Engineer: Our target is the Peptidase S24/S26A/S26B/S26C domain-containing protein from Zhengella mangrovi, possibly just one domain of it: MFPAIEDGSLIYYSRHLPPDVMVNQRAVVQLADGRVFVKIIRPGSRPGFWTLQSVNAQYADILDVVVEWAAPIDWIKPRG
The starting nanobody, numbered sequentially along the chain, is: EVQLVESGGGLVQAGGSLRLSCVASGITISSDSLAWYRQPPGNERDWVATIFKGELFYADSVKGRFTVSRDNAKNTLYLQMNSLEPEDTATYYCWDRNHRIWGQGTLVTVSS

Predicted starting complex, target first:
Amino acid sequence: MFPAIEDGSLIYYSRHLPPDVMVNQRAVVQLADGRVFVKIIRPGSRPGFWTLQSVNAQYADILDVVVEWAAPIDWIKPRG
Amino acid sequence: EVQLVESGGGLVQAGGSLRLSCVASGITISSDSLAWYRQPPGNERDWVATIFKGELFYADSVKGRFTVSRDNAKNTLYLQMNSLEPEDTATYYCWDRNHRIWGQGTLVTVSS
């Protein structure tokens, strides 16, 4: 089980899945450059590529990226 | 040269079965790089099934009916399709995520 940090909250995950099974779901995702985010996975402009949306509409989407793995969220431990 | 070639498509009656093959050349098939997609006539290419890090994943529309397998000695990925429905009519493609290449596709037509 692995935590990630989002807005000071700890987000725990334990499985690396192909992004295809996480489409339209909030997940922990790793990009090709190694960066890890918590995003909603949407289809990209073509098969095999993905658009990553923030749950907070103030932040821009990350468009048309390869996702190395996606992970379902097991737990969220809120800040404080 | 990396190449994926699909075969095994054809015309089949609803309720029937078909086995597709995807033969890879220029690479050795691994446990984490190949998937099946399909493109129904006039529609976008949809995900069908994936081998990812040694595990098998399926779209909800095909779970229980389709099975992915591989034969490393033949460098081949298979899709066994059972209980076929007219909605399964599509061109079926192999996808290698690591090399970002598609096969040429094999047409499956399921008649009622």
Where does it sit?

Analyst: On a mostly greasy patch of the target: His16, Leu17, Pro18, Val21 and Trp69, with Arg15 and Asp20 as charged neighbors and Pro47, Gly48 and Val66 further along. In the binder's CDR2, Phe52 covers His16, Leu17, Pro18 and Trp69, Phe57 covers Leu17, Pro18 and Val21, Lys53 hydrogen-bonds to His16, and Glu55 forms a salt bridge with Arg15. In CDR3, Trp95 meets Gly48 and Arg100 meets Val66. From the framework, Tyr37 hydrogen-bonds to Asp20, Trp47 rests on Asp20 and Val21, and Tyr37, Arg45 and Trp102 touch Pro47. All of this, including every outcome below, comes from a structure prediction model; nobody has measured binding.

Engineer: The start is the reference, then. What about a candidate with Phe52Met, Phe57Val and Arg100Leu?

Analyst: The two phenylalanines are the CDR2 residues over Leu17 and Pro18, while Arg100 lies against Val66. Together, these mutations are expected to hurt, and the reference stays. The model gives no reliable placement for the new side chains. Losing two aromatic rings over a greasy patch is a plausible cause.

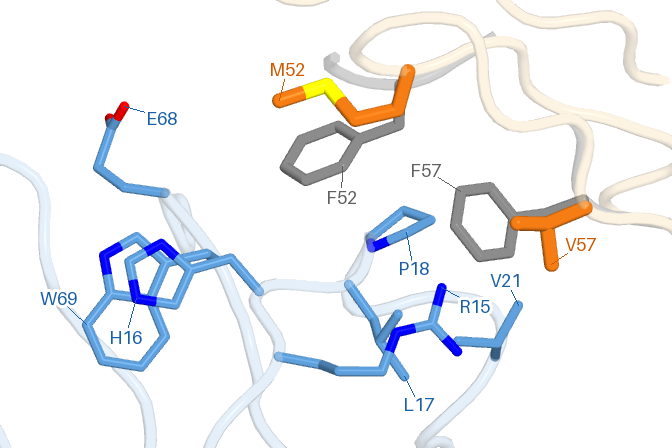
Phe52Met and Phe57Val laid onto the earlier pose, near the target's Leu17, Pro18 and Trp69, with old side chains gray, new ones orange and target residues blue. Here and below, any dashes link polar atoms that lie close in one sampled model; the text follows the consensus of the predictions, so the two can differ.

Engineer: Next, Glu55Ile with Phe57Val.

Analyst: Glu55 holds the salt bridge to the target's Arg15, and Phe57 covers Leu17, Pro18 and Val21. This pair is predicted to bind much more weakly, so the reference is unchanged. No trustworthy pose emerges. Isoleucine has no charge to offer Arg15, which probably contributes, though the two mutations can't be separated.

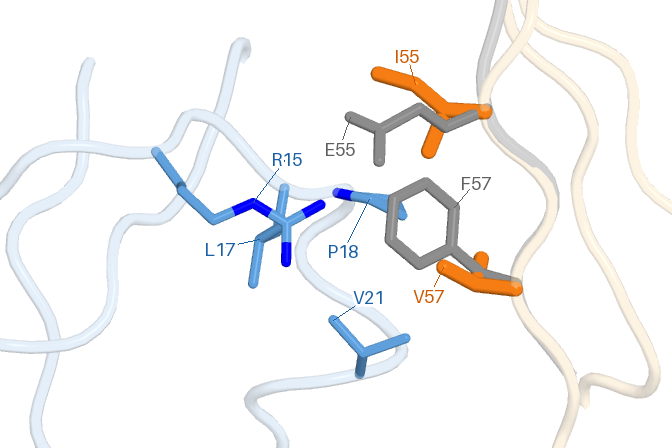
Glu55Ile and Phe57Val laid onto the earlier pose, near the target's Arg15, Leu17, Pro18 and Val21.

Engineer: What if position 57 gets a larger ring: Phe57Trp, along with Arg97Val?

Analyst: Phe57 has the same three greasy neighbors, and Arg97, in CDR3, only brushes the target's Val67 and Glu68. Predicted binding is reduced, and the reference stands. The new contacts can't be read with confidence; tryptophan may simply be too bulky for the space phenylalanine fills.

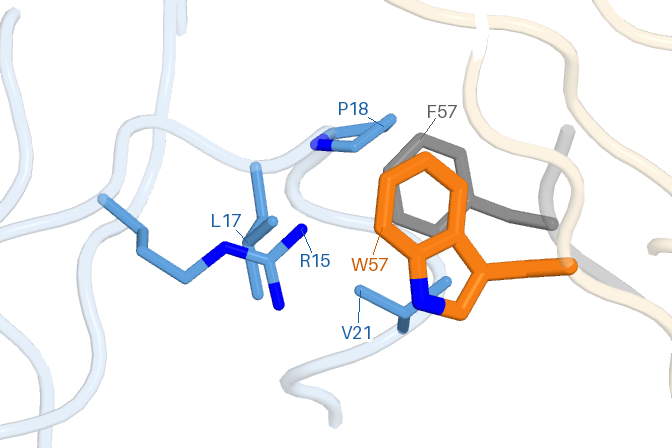
Phe57Trp beside the target's Leu17, Pro18 and Val21.

Engineer: Then two conservative swaps, Ile29Leu in CDR1 and Thr50Ser in CDR2.

Analyst: Ile29 has no steady contact with the target, and Thr50 just grazes Pro18 and Asp20. The pair is expected to help, so both mutations carry forward into a new reference. Ser50 grazes the same two residues and Leu29 still touches nothing steadily, so the contacts don't explain the gain.

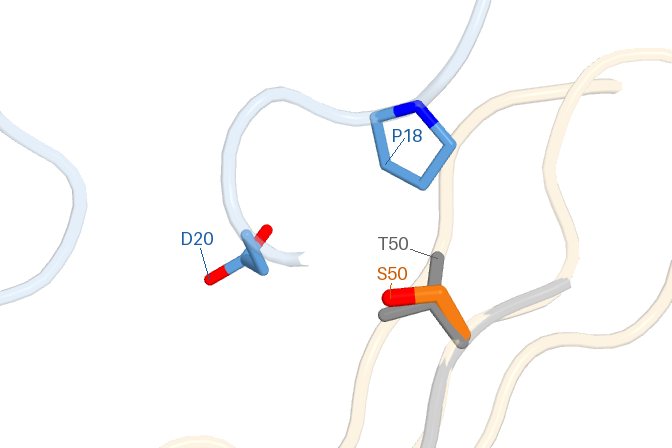
Thr50Ser beside the target's Pro18 and Asp20.

Engineer: From that reference, Ser50Asn and Phe52Val.

Analyst: Ser50 lies lightly near Pro18 and Asp20; Phe52 spans His16, Leu17, Pro18 and Trp69. The candidate is predicted to bind far more weakly and is dropped. Its interface isn't modelled reliably. Valine is much smaller than phenylalanine, so it likely leaves part of that surface uncovered.

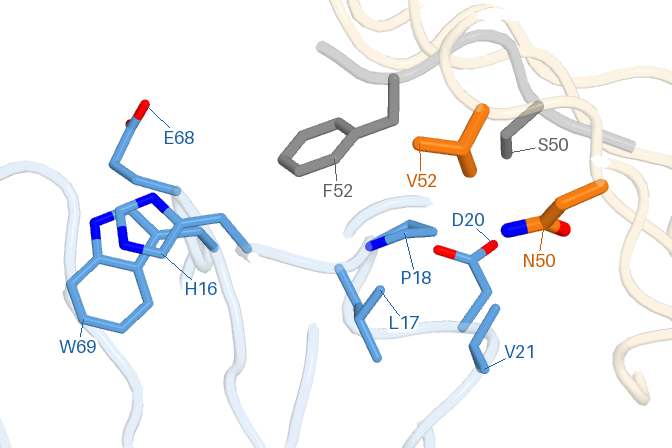
Ser50Asn and Phe52Val near the target's His16, Pro18, Asp20 and Trp69.

Engineer: Lys53Ser plus Glu55Tyr?

Analyst: Lys53 rests against the target's His16, and Glu55 pairs with Arg15. Predicted binding is reduced, and the reference keeps both residues. The replacements have no dependable pose. Tyrosine can't supply the negative charge that glutamate offers Arg15, a likely part of the loss.

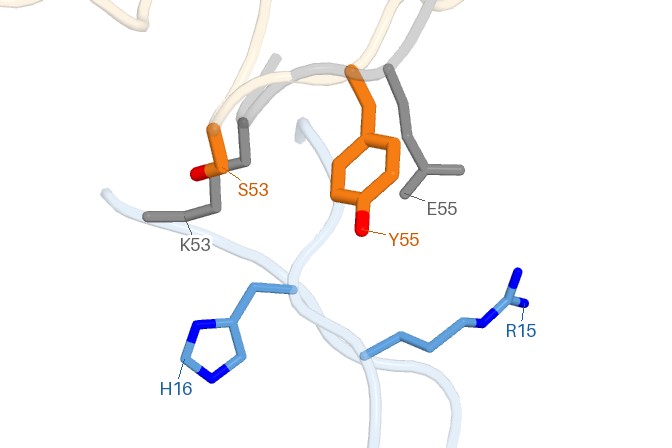
Lys53Ser and Glu55Tyr near the target's Arg15 and His16.

Engineer: Now a triple: Phe52Pro, Phe57Tyr and Arg97Ser.

Analyst: That alters both CDR2 phenylalanines on the Leu17 and Pro18 surface, plus Arg97, which merely skims Val67. It is expected to hurt badly, and nothing is kept. The model can't place the new residues confidently. Proline is small and not aromatic, so it probably covers less of the patch than Phe52 did.

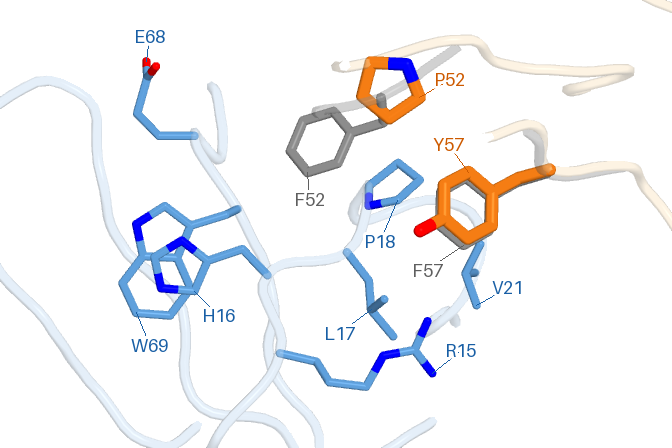
Phe52Pro and Phe57Tyr laid onto the earlier pose, near the target's Leu17, Pro18, Val21 and Trp69.

Engineer: And Ser50Ala, Phe52His and Phe57Trp, all in CDR2?

Analyst: Ser50 makes only light contact with Pro18 and Asp20, while the phenylalanines provide the broad greasy cover. The triple is predicted to bind much more weakly, leaving the reference as it was. Again there is no reliable interface to read. Histidine is more polar than phenylalanine, which may suit this greasy surface poorly.

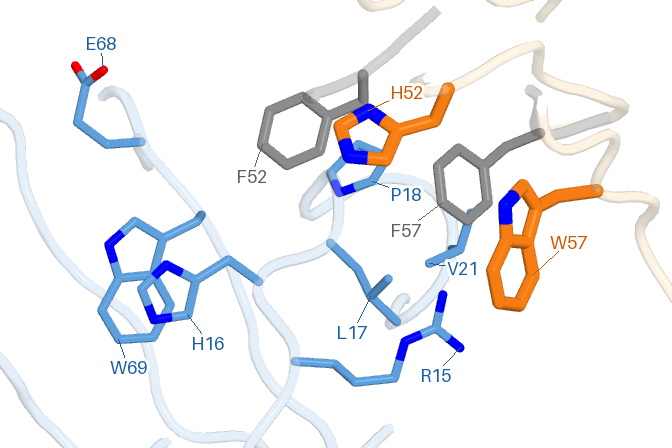
Phe52His and Phe57Trp near the target's Leu17, Pro18, Val21 and Trp69.

Engineer: Consider Ser50Leu, Arg97Tyr and Arg100Leu.

Analyst: Ser50 and Arg97 both touch the target only lightly, at Pro18 and Asp20 and at Val67 respectively; Arg100 lies on Val66. Predicted binding is improved, and all three mutations join the reference. Leu50 now sits firmly on Pro18 and Asp20, Tyr97 hydrogen-bonds to Asp20 and rests on it, and Leu100 keeps Val66. The side chains of Trp47 and Trp102 gain hydrogen bonds to the backbone of Asp20 and Pro47, though Phe52 loses His16. The new Tyr97 contact may help, but the three aren't tested apart.

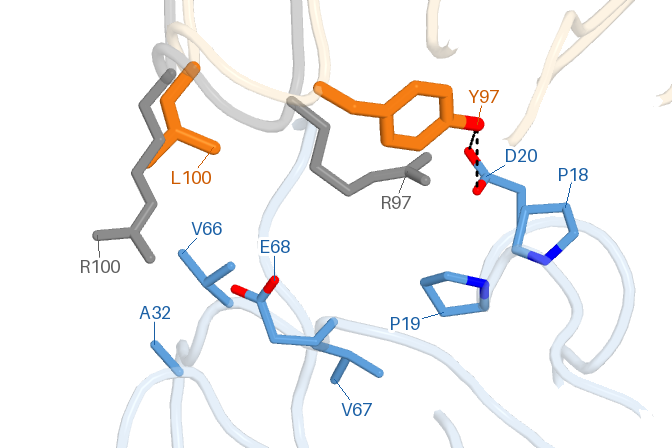
Arg97Tyr and Arg100Leu near the target's Asp20, Val66 and Val67.

Engineer: With Leu50 in place, try Leu50Thr and Phe52Val.

Analyst: Leu50 covers Pro18 and Asp20, and Phe52 covers Leu17, Pro18 and Trp69. The pair is expected to hurt severely, so the reference retains both. No pose is dependable. Both replacements are smaller, which would likely thin the cover over Pro18.

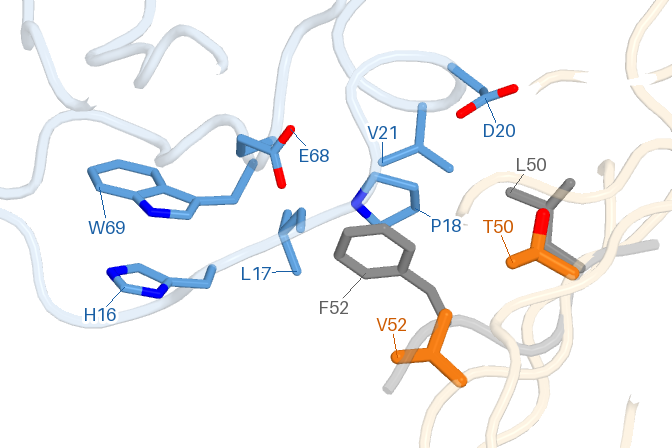
Leu50Thr and Phe52Val laid onto the earlier pose, near the target's Leu17, Pro18, Asp20 and Trp69.

Engineer: What about Asp32His and Ser33Asn in CDR1, with Leu50Ser?

Analyst: Neither CDR1 residue has a steady target contact; Leu50 sits on Pro18 and Asp20. The candidate is predicted to bind more tightly and becomes the reference, with all three mutations. Ser50 returns to a light touch, and the two tryptophan hydrogen bonds to the target's backbone disappear. Phe52 regains His16, but His32 and Asn33 still make no steady contact. On balance, the contacts don't account for the improvement.

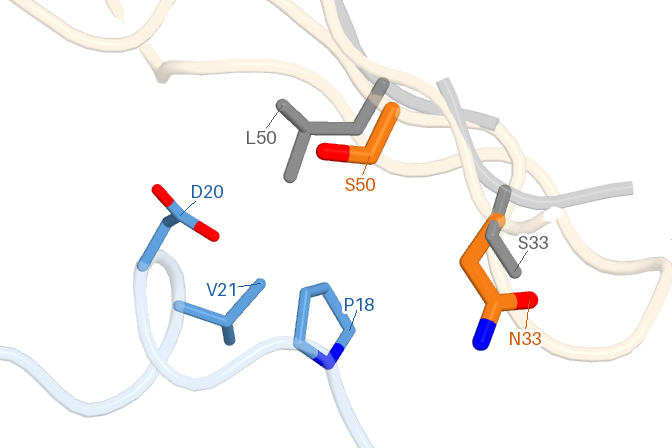
Leu50Ser and Ser33Asn near the target's Pro18, Asp20 and Val21.

Engineer: Against that reference, Phe57Tyr, Tyr97Ser and Leu100Arg.

Analyst: Phe57 covers Leu17, Pro18 and Val21, Tyr97 hydrogen-bonds to Asp20, and Leu100 meets Val66. Predicted binding is strongly reduced; the reference stays. Tyr57 and Arg100 keep their predecessors' contacts, and Tyr37 gains Pro47. But Ser97 has no steady contact, and Glu55 loses its salt bridge with Arg15. Serine is probably too small to replace Tyr97 at Asp20.

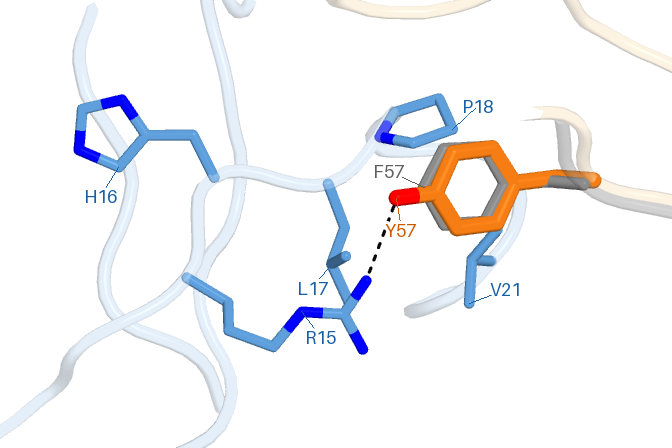
Phe57Tyr near the target's Arg15, Leu17, Pro18 and Val21.

Engineer: Suppose Tyr97 stays, and the mutations are Phe57Tyr and Leu100Phe?

Analyst: The old residues again cover the Leu17, Pro18 and Val21 patch and Val66. This too is predicted to bind far more weakly, so neither is adopted. Both new side chains keep those contacts, and Ser50 settles onto Pro18, yet the Glu55 salt bridge to Arg15 is gone. That lost charge pairing may matter, but the contacts alone don't show why the drop is so large.

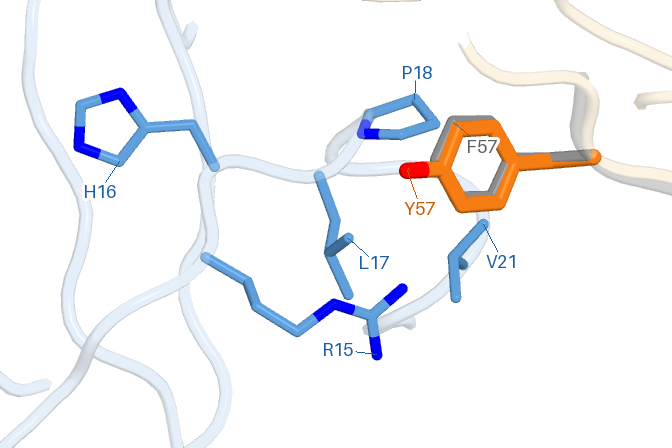
Phe57Tyr near the target's Arg15, Leu17, Pro18 and Val21.

Engineer: Phe52His, Phe57Met and Leu100Tyr?

Analyst: Here both CDR2 phenylalanines change, along with the leucine on Val66. The triple is expected to hurt greatly, and the reference holds. The model offers no firm placement for any of the three. With neither phenylalanine left, the greasy patch likely loses much of its aromatic cover.

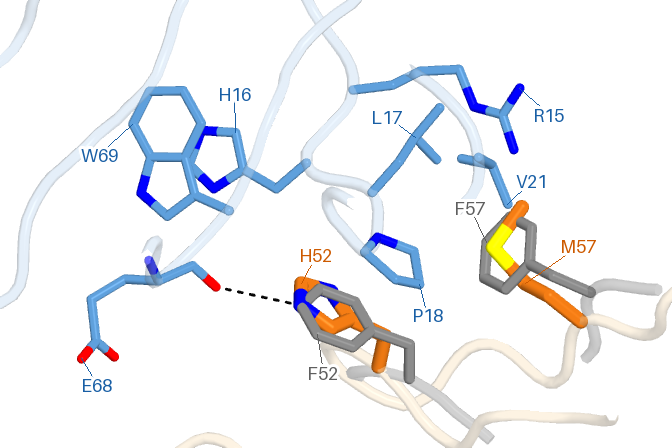
Phe52His and Phe57Met near the target's His16, Leu17, Pro18 and Trp69.

Engineer: Phe52Asn with Tyr97Arg?

Analyst: Phe52 spans His16 to Pro18 and Trp69; Tyr97 contacts Asp20. Predicted binding is much reduced, and neither mutation is kept. There is no confident pose to interpret. Asparagine is small and polar, a poor match for the greasy surface under Phe52.

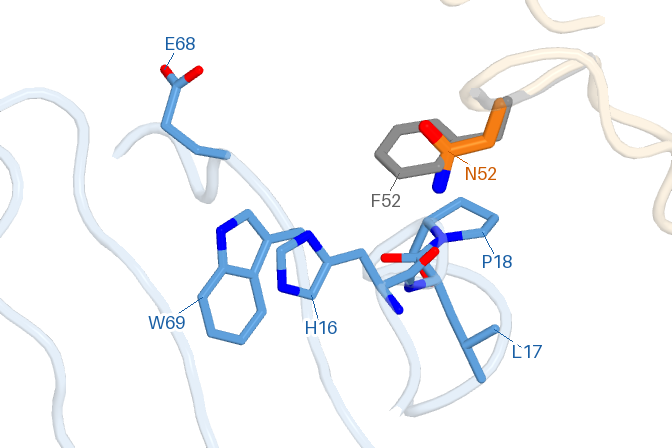
Phe52Asn laid onto the earlier pose, near the target's His16, Leu17, Pro18 and Trp69.

Engineer: Then His32Asn, Phe57Tyr and Tyr97Ser.

Analyst: His32 touches nothing steadily, Phe57 has its three greasy neighbors, and Tyr97 holds Asp20. The candidate is predicted to bind much more weakly and goes no further. Tyr57 retains the Phe57 contacts and Asn32 remains without any, but Ser97 loses Asp20 and Glu55 loses Arg15. Losing those two polar links is a reasonable explanation.

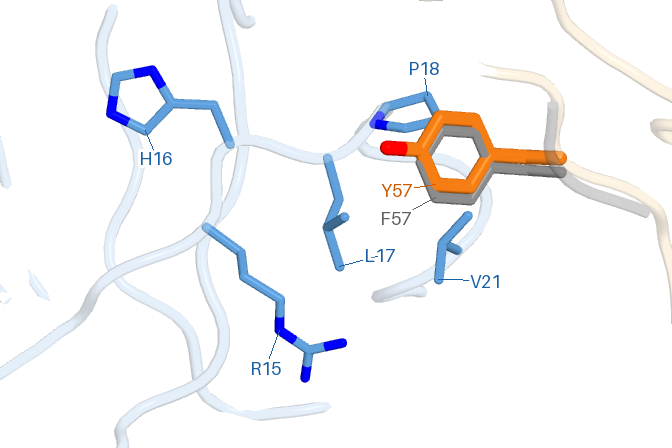
Phe57Tyr near the target's Arg15, Leu17, Pro18 and Val21.

Engineer: Phe57Pro, Tyr97Leu and Leu100Ser?

Analyst: These replace the cover on Leu17, Pro18 and Val21, the hydrogen bond to Asp20 and the contact with Val66. A large loss is predicted, so the reference is untouched. The new interface isn't resolved with confidence. Leucine's side chain can't hydrogen-bond to Asp20, which probably counts against it.

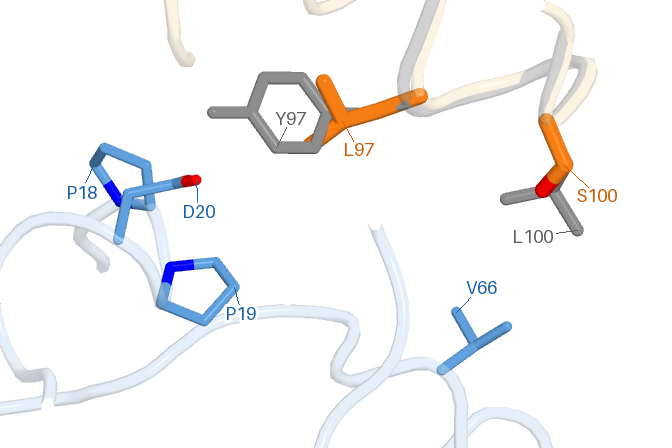
Tyr97Leu and Leu100Ser laid onto the earlier pose, near the target's Asp20 and Val66.

Engineer: What if the greasy character is kept throughout: Phe52Met, Phe57Leu and Leu100Val?

Analyst: The originals cover the His16 to Pro18 stretch, Val21, Trp69 and Val66. Even so, the triple is expected to hurt badly and is set aside. Met52 drops His16, Leu57 drops Val21, and Tyr97 loses Asp20 altogether. Val100 adds Phe49, Trp47 adds Pro18, Tyr37 rests on Asp20, and the Asn33 side chain hydrogen-bonds to Glu68's backbone. Those gains apparently don't compensate for the lost contacts.

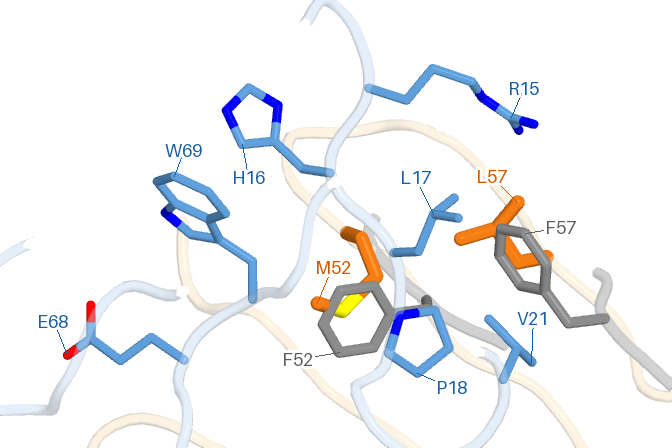
Phe52Met and Phe57Leu near the target's His16, Leu17, Pro18, Val21 and Trp69.

Engineer: And Phe57Lys, Tyr97His and Leu100Ile?

Analyst: Again the residues over Val21, Asp20 and Val66 change. The candidate is predicted to bind far more weakly, and the reference remains. No reliable pose is available. Lysine would bring a positive charge to a greasy patch, a likely mismatch.

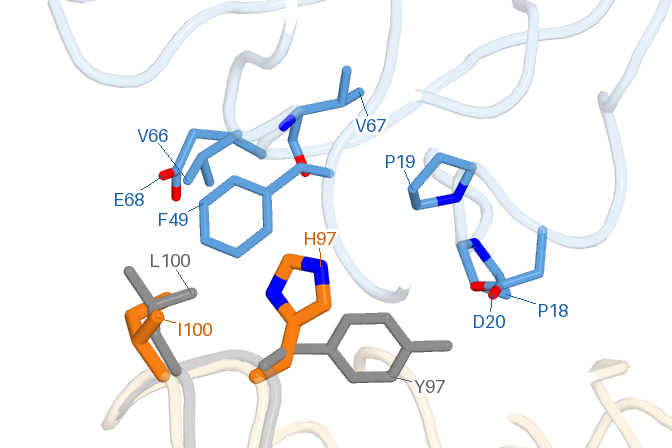
Tyr97His and Leu100Ile laid onto the earlier pose, near the target's Asp20, Val66 and Val67.

Engineer: That completes the candidates. Which design is best overall?

Analyst: The reference carrying Ile29Leu, Asp32His, Ser33Asn, Thr50Ser, Arg97Tyr and Arg100Leu relative to the start: EVQLVESGGGLVQAGGSLRLSCVASGITLSSHNLAWYRQPPGNERDWVASIFKGELFYADSVKGRFTVSRDNAKNTLYLQMNSLEPEDTATYYCWDYNHLIWGQGTLVTVSS
It is predicted to bind much more tightly than the start, with moderate confidence in its modelled interface.

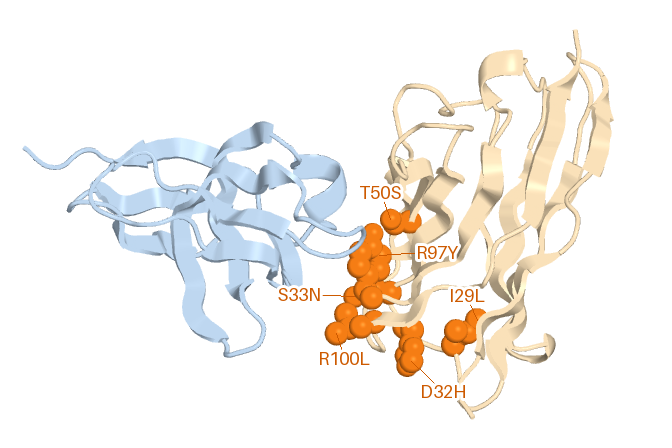
The whole final complex, with the target pale blue, the binder pale orange and side chains that differ from the start shown as orange spheres.

Engineer: So what does this target want from a binder?

Analyst: The predictions favor phenylalanine at 52 and 57, covering the target's Leu17 and Pro18, with His16 and Trp69 beside the first and Val21 beside the second. Every candidate that replaces either one does worse, whether the newcomer is smaller, larger or more polar, though always alongside another mutation. They also favor glutamate at 55 for Arg15; both candidates without it lose, again in combinations. Lys53 is best kept, on thinner evidence.

At 97, tyrosine reaching Asp20 looks best: it arrives in a gain, and each later replacement accompanies a large loss. At 100, leucine on Val66 is a sensible choice, but its own effect is never isolated. Position 50 tolerates serine or leucine in good company, and the CDR1 mutations come with gains the contacts don't explain. What to avoid, then, is trimming or polarizing the CDR2 aromatics, or giving up the polar links to Arg15 and Asp20.